Side-chain requirements of a minibinder against a xylose isomerase-like TIM barrel protein

A binder for this site has to cover a nonpolar helical surface while accommodating the charged residues and tyrosines along its edges, as well as a neighboring loop that mixes valines with glutamates. The target is a xylose isomerase-like TIM barrel domain-containing protein from Eubacteriales, and the binder is a minibinder of 69 residues. Every structure described here, and every gain, loss or lack of change, is estimated by computation rather than measured.

Target sequence: MKVTEVEYIVQWAGEHRSYEQKYKEQICFHMCGLFGMDSINCGLMENYSVEHTAQRLRELCYRAGKYTIGVEPMPYSGLPDVKKAWAVVQAAGCDNAKLLLDSWHCVRADQPLDLSVLEGLPAEKIVST

Starting binder sequence: SKRALRRESRSVVERMRAYVTDEQGRGAIRELEDIEANIEDERLLGWFLEVLMQAGRAIRRAYLRAHHQ

Co-folded model of the target and the binder:
Amino acid sequence: MKVTEVEYIVQWAGEHRSYEQKYKEQICFHMCGLFGMDSINCGLMENYSVEHTAQRLRELCYRAGKYTIGVEPMPYSGLPDVKKAWAVVQAAGCDNAKLLLDSWHCVRADQPLDLSVLEGLPAEKIVST
Amino acid sequence: SKRALRRESRSVVERMRAYVTDEQGRGAIRELEDIEANIEDERLLGWFLEVLMQAGRAIRRAYLRAHHQ
């Protein structure tokens, strides 16, 4: 049985992570160990600069250890599009951080999604669902 | 409520059991039951349930794919 990813880490970029957020991260990491999953997806409703978000992503990736963090852009969030999410992943520079794309979102509902920012990206830094 | 969250968590774990096919997976189910039983904080239980529901869907999808369904 092949199960690949755990969802979903949130509220990871604030200056102080709450007790509840820390617990949710631990649940996600533990689930990976229990079921042999190797990646965890994350999102962020709060809006921060690329530089601030990248620093927090580096810290999250360090906590994740061997697990891969998939960063998901979502409209109306602090990572509202592929451009900002990729800028954050690139600035973080972590081997275990990747950009997560929802393939349904990319092609759904006759909405043009600007994927030009993906030109030249190494395929190993992009995770599609 | 905490009682509703606990009931739903147990229901999800029981459904996950149907899709787990090896001893390591069965051991994981028993550990999830222990985790659920020991969470006293309602907000933590809610987030545990959220992670659990996603994992249950992922496990079911993997099972169905392996059986071409």

In the starting design, binder helix 3 lies along the target from Y19 and E20, past I27 and M31, to the N-terminal loop. Binder helices 1 and 2 add contacts around target L34 and F35. Each new design is made from the running best, initially this sequence, and compared with it.

The substitution E50R, in binder helix 3, is predicted to bind worse. The original glutamate forms a salt bridge with target K24, whereas the arginine finds no steady partner, and binder L44 also loses contact with target Y19 and E20. Replacing a complementary charge with a like charge beside the lysine probably accounts for the decline.

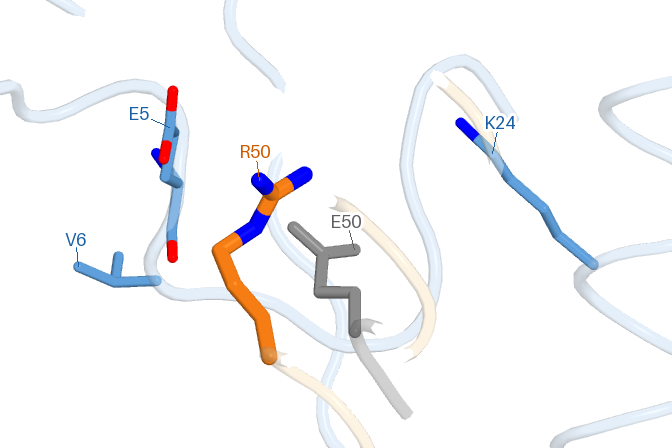
E50R near target E5, V6 and K24, with the old side chain in gray, the new one in orange and target residues in blue. The close-ups each come from a single predicted structure, whose polar contacts are dashed; a bond that most other predictions lack is treated as absent in the text.

With A55L, further along helix 3, the modelled interaction gets weaker. Alanine touches target M31, and leucine extends that reach to F35 and M37. However, binder M16 comes away from target F35 and binder L32 from target L34, suggesting that leucine makes room for itself at its neighbors' expense.

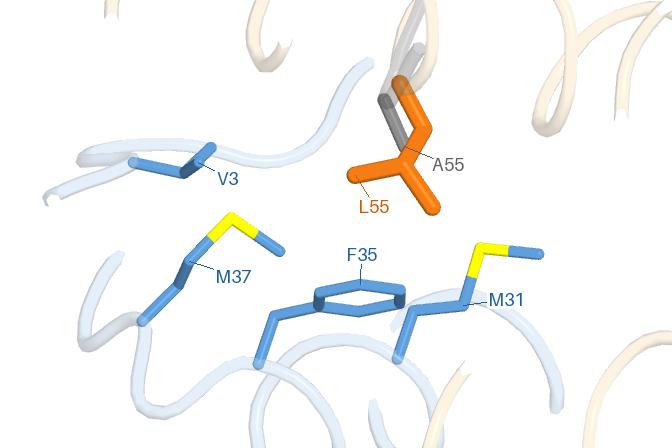
A55L beside target V3, M31, F35 and M37.

L44K, near the start of helix 3, is computed to be favorable and is carried forward. Leucine rests against target Y19, E20 and Y23. Lysine gives up the E20 contact but stays against both tyrosines and adds a hydrogen bond to Y19. A hydrocarbon stem with a polar tip plausibly suits this edge, where aromatic rings carry hydroxyl groups.

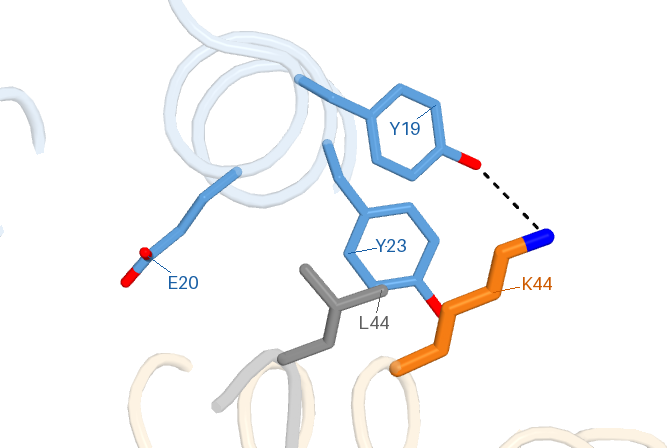
L44K with target Y19, E20 and Y23.

Combining V51A and Q54I in helix 3 leaves predicted binding about the same, and the pair is not kept. Alanine preserves the valine's contacts with target K24 and I27. Isoleucine cannot make the glutamine's hydrogen bond to the backbone of target Y8, but in a shifted pose it lies against target V6 through I9, C28 and I40. Broader nonpolar contact may offset the lost bond.

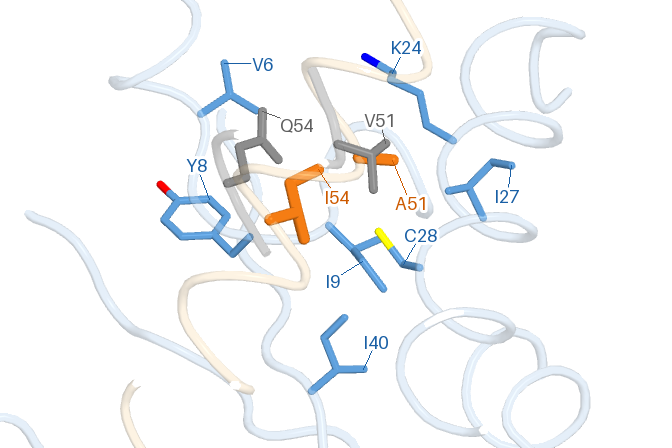
V51A and Q54I among target V6, Y8, I9, K24, I27, C28 and I40.

In helix 2, I29E is predicted to be harmful. Isoleucine sits against target F35 in the running best, while glutamate makes no lasting target contact, and the adjacent binder A28 loses target L34. A carboxylate is probably a poor replacement for hydrocarbon next to a phenyl ring, since burying it means giving up bound water.

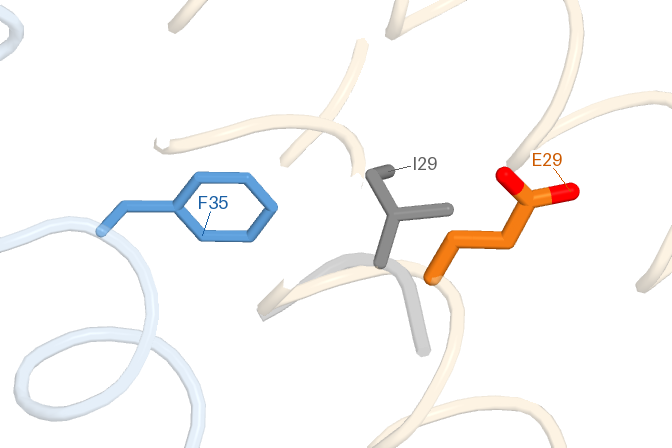
I29E next to target F35.

The design carrying Q24M and I29L, both in helix 2, is predicted to bind far worse. Glutamine lies against target F35, whereas methionine only grazes L34 and F35. Leucine retains the isoleucine's contact with F35. These modest differences do not explain so large a decline, and neither substitution is tested alone.

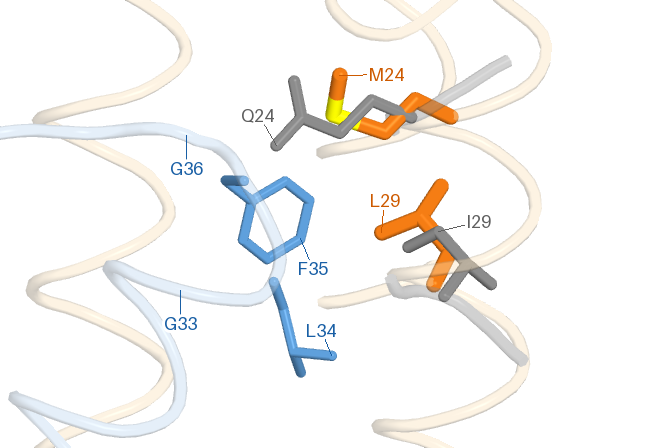
Q24M and I29L near target G33, L34, F35 and G36.

W47H together with F48V, in helix 3, is computed to be highly unfavorable. In the running best, the tryptophan spans target Y19, E20, Y23 and K24, and the phenylalanine meets target I27. With both made smaller, the binder cannot be placed reliably, so no new contacts can be described. Loss of broad aromatic surface is a plausible cause.

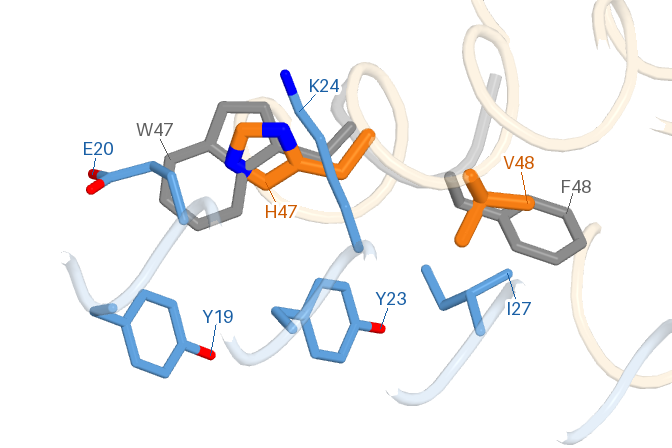
W47H and F48V with target Y19, E20, Y23, K24 and I27.

When I39N, in the loop before helix 3, is paired with W47A, the modelled interaction gets weaker. Asparagine turns a marginal contact with target Y23 into a hydrogen bond, and binder R43 gains a salt bridge to target E20. Alanine keeps target Y23 and K24 but loses Y19 and E20. The polar gains apparently fail to make up for the missing indole ring.

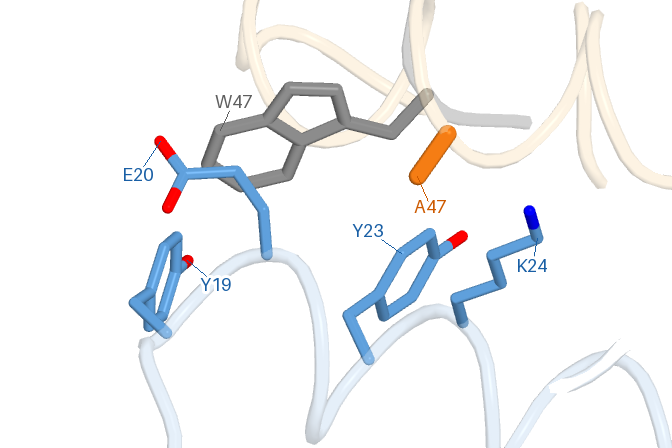
W47A facing target Y19, E20, Y23 and K24.

A design with E31D in helix 2 and A55V in helix 3 is predicted to bind better and becomes the running best. Aspartate touches target L34, as glutamate does. Valine adds target F35 to the alanine's M31 contact, and binder F48 and V51 now also reach target M31. Valine may fill this space without the crowding suggested for leucine, although its effect cannot be separated from that of E31D.

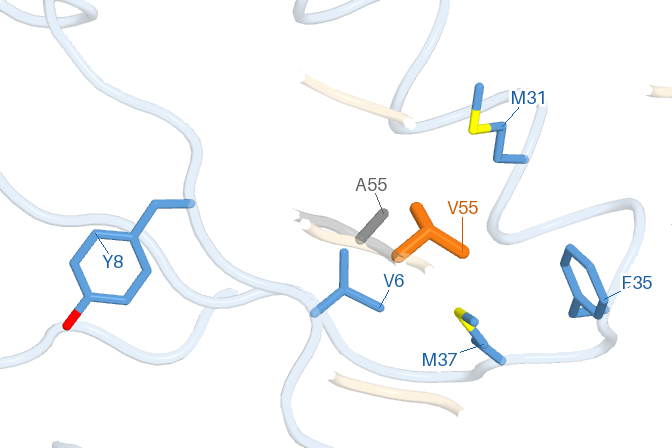
A55V among target V6, Y8, M31, F35 and M37.

Introducing V20Y in the loop after helix 1 and G25Y in helix 2 makes the modelled interaction much weaker. Both original residues only brush target F35. Both tyrosines lie against it, and the one at position 20 also reaches target M1. The added contacts do not explain the loss, though such large rings might strain the binder where its helices join.

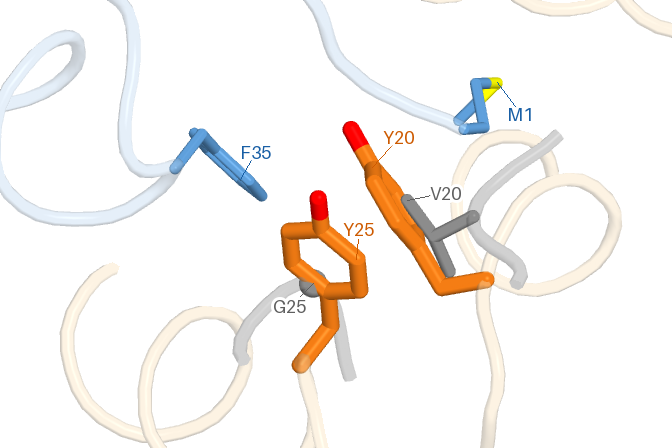
V20Y and G25Y around target M1 and F35.

The helix 3 pair W47K and I59N is predicted to be very harmful. Lysine retains target E20, Y23 and K24 but loses Y19. Asparagine leaves the isoleucine's partners, target F35 and M37, to touch V3 and form hydrogen bonds with T4 and the backbone of E5. Binder F48 and V51 also lose target M31, so the new polar bonds seem a poor exchange for nonpolar packing.

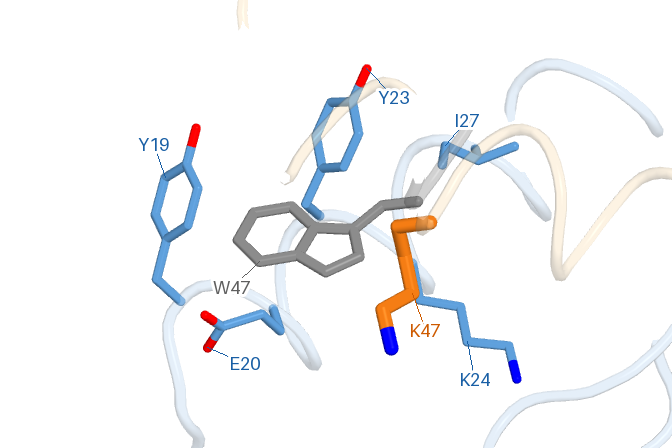
W47K beside target Y19, E20, Y23, K24 and I27.

K44E with F48Q, also in helix 3, is computed to be unfavorable. Glutamate still hydrogen bonds to target Y19 and touches Y23, but no longer rests against Y19. Glutamine keeps target I27 and loses M31, from which binder V51 and L52 also separate. Either the thinner cover over the methionine or a negative charge near target E20 could be responsible.

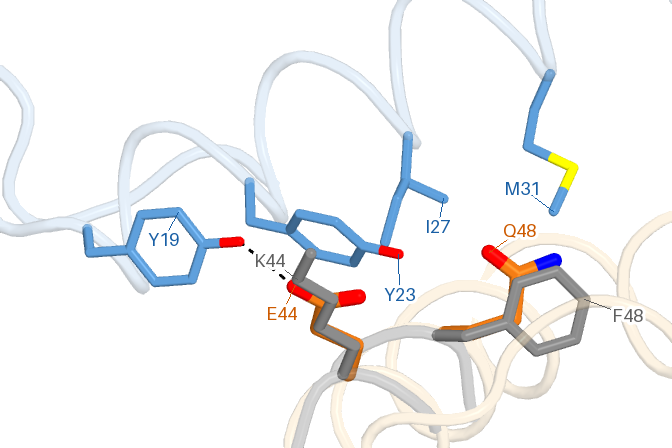
K44E and F48Q with target Y19, Y23, I27 and M31.

The design combining I39V and W47A is predicted to bind worse. In the loop, valine is as marginal a partner for target Y23 as isoleucine is, while alanine again gives up target Y19 and E20. New hydrogen bonds elsewhere, including one from binder D31 to target H30, do not compensate. Both designs containing W47A decline, which points toward the tryptophan without isolating it.

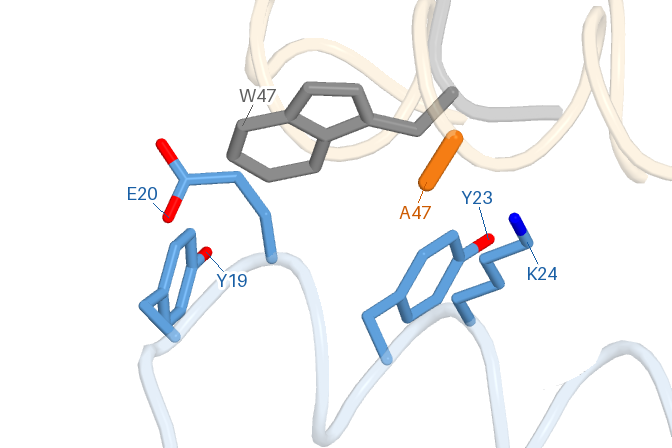
W47A shown against target Y19, E20, Y23 and K24.

On its own, I59A in helix 3 weakens the modelled interaction. The isoleucine's contacts with target F35 and M37 give way to a faint touch on V3. Binder V55 also loses target F35, and binder F48 loses target M31. Although binder T21 gains backbone hydrogen bonding to target M1, nonpolar bulk at position 59 appears to matter more for seating the helix.

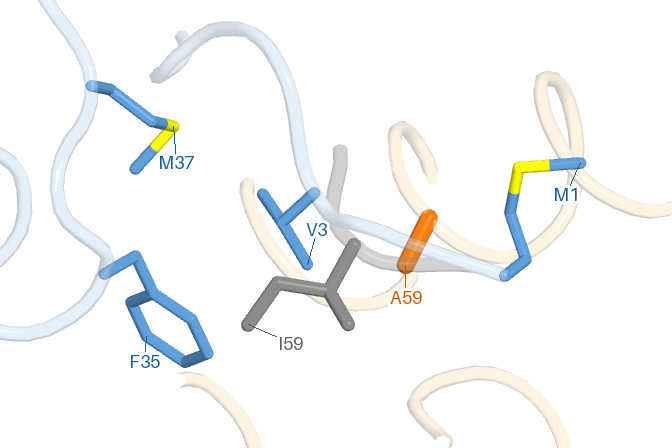
I59A near target M1, V3, F35 and M37.

R57M, in helix 3, is predicted to be harmless but brings no clear gain, so the running best stands. Arginine scarcely reaches target E7, and methionine has no persistent target contact. The position seems too peripheral for its charge to count for much.

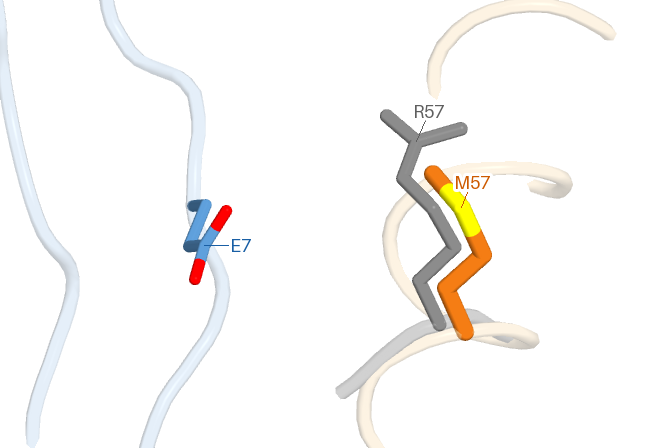
R57M beside target E7.

Together, G25Y in helix 2 and I59L in helix 3 are computed to be unfavorable. Leucine keeps target F35 and M37 and adds V3. Tyrosine makes no stable target contact where glycine skims F35. Nearby, binder A28 loses target L34 and F35, and binder I29 loses F35. The ring may be displacing helix 2, but a cost from leucine cannot be excluded.

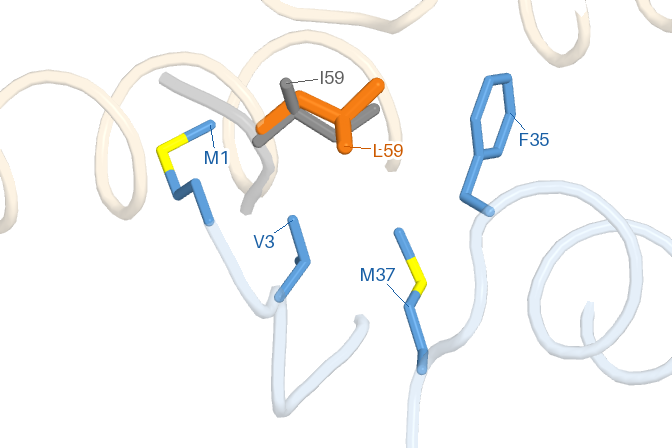
I59L among target M1, V3, F35 and M37.

With A28V and I29V in helix 2, the design is predicted to bind much worse. Valine at position 28 keeps the alanine's contacts with target L34 and F35, but the shortened residue 29 loses F35, as does binder M16. Adding bulk at one position while removing it from the next may spoil a close fit around the phenyl ring.

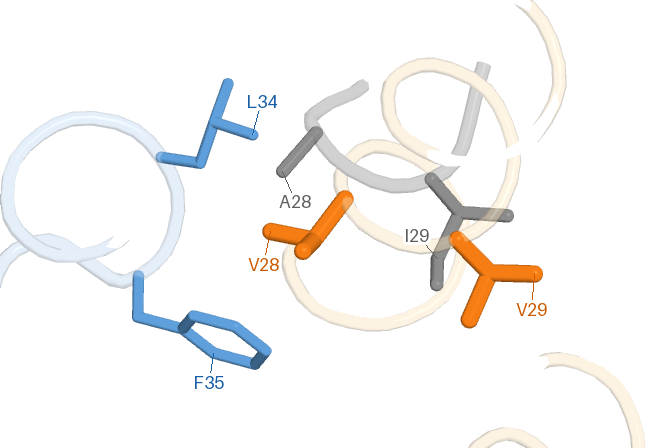
A28V and I29V next to target L34 and F35.

L52A, in helix 3, is computed to be roughly neutral and is not retained. Alanine touches target M31, as leucine does, while binder Q54 moves from target E7 to Y8 and binder A58 also gains Y8. The longer side chain may be dispensable because its neighbors already cover the methionine.

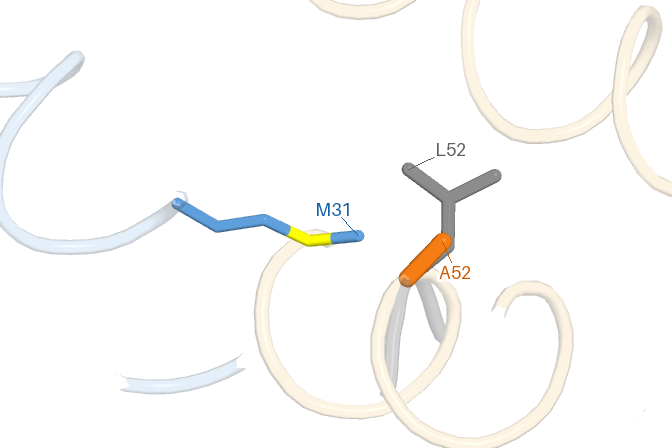
L52A beside target M31.

The best design overall carries E31D, L44K and A55V. It is predicted to bind far better than the starting design, and its interface is modelled with confidence.

Final binder sequence: SKRALRRESRSVVERMRAYVTDEQGRGAIRDLEDIEANIEDERKLGWFLEVLMQVGRAIRRAYLRAHHQ

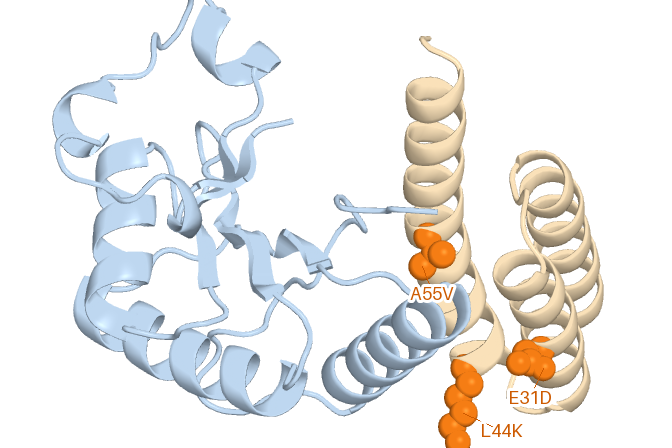
The whole final complex, with the target in pale blue, the binder in pale orange and the side chains that differ from the start as orange spheres.

The predictions favor a closely fitted nonpolar surface over target I27, M31, L34, F35 and M37. Binder F48, V51, V55 and I59 supply it from helix 3, and M16, A28, I29 and L32 complete the enclosure of target F35. Size appears to matter along with hydrophobicity. Isoleucine is preferred at binder positions 29 and 59, while at 55 valine is part of an improved design and leucine is unfavorable.

At the polar edge, the predictions favor a broad aromatic residue at binder position 47, although that evidence comes from paired substitutions. They also favor lysine at 44 against target Y19 and Y23, and glutamate at 50 opposite target K24. Binder R61 and R65 form modelled salt bridges with glutamates in the target's N-terminal loop but are untested, while positions 52 and 57 tolerate the substitutions tried. The changes to avoid, on this computed evidence, are reversing the charge at binder position 50, adding bulk around 20, 25 and 28, and placing charged or polar side chains in the nonpolar center, even when they bring new hydrogen bonds.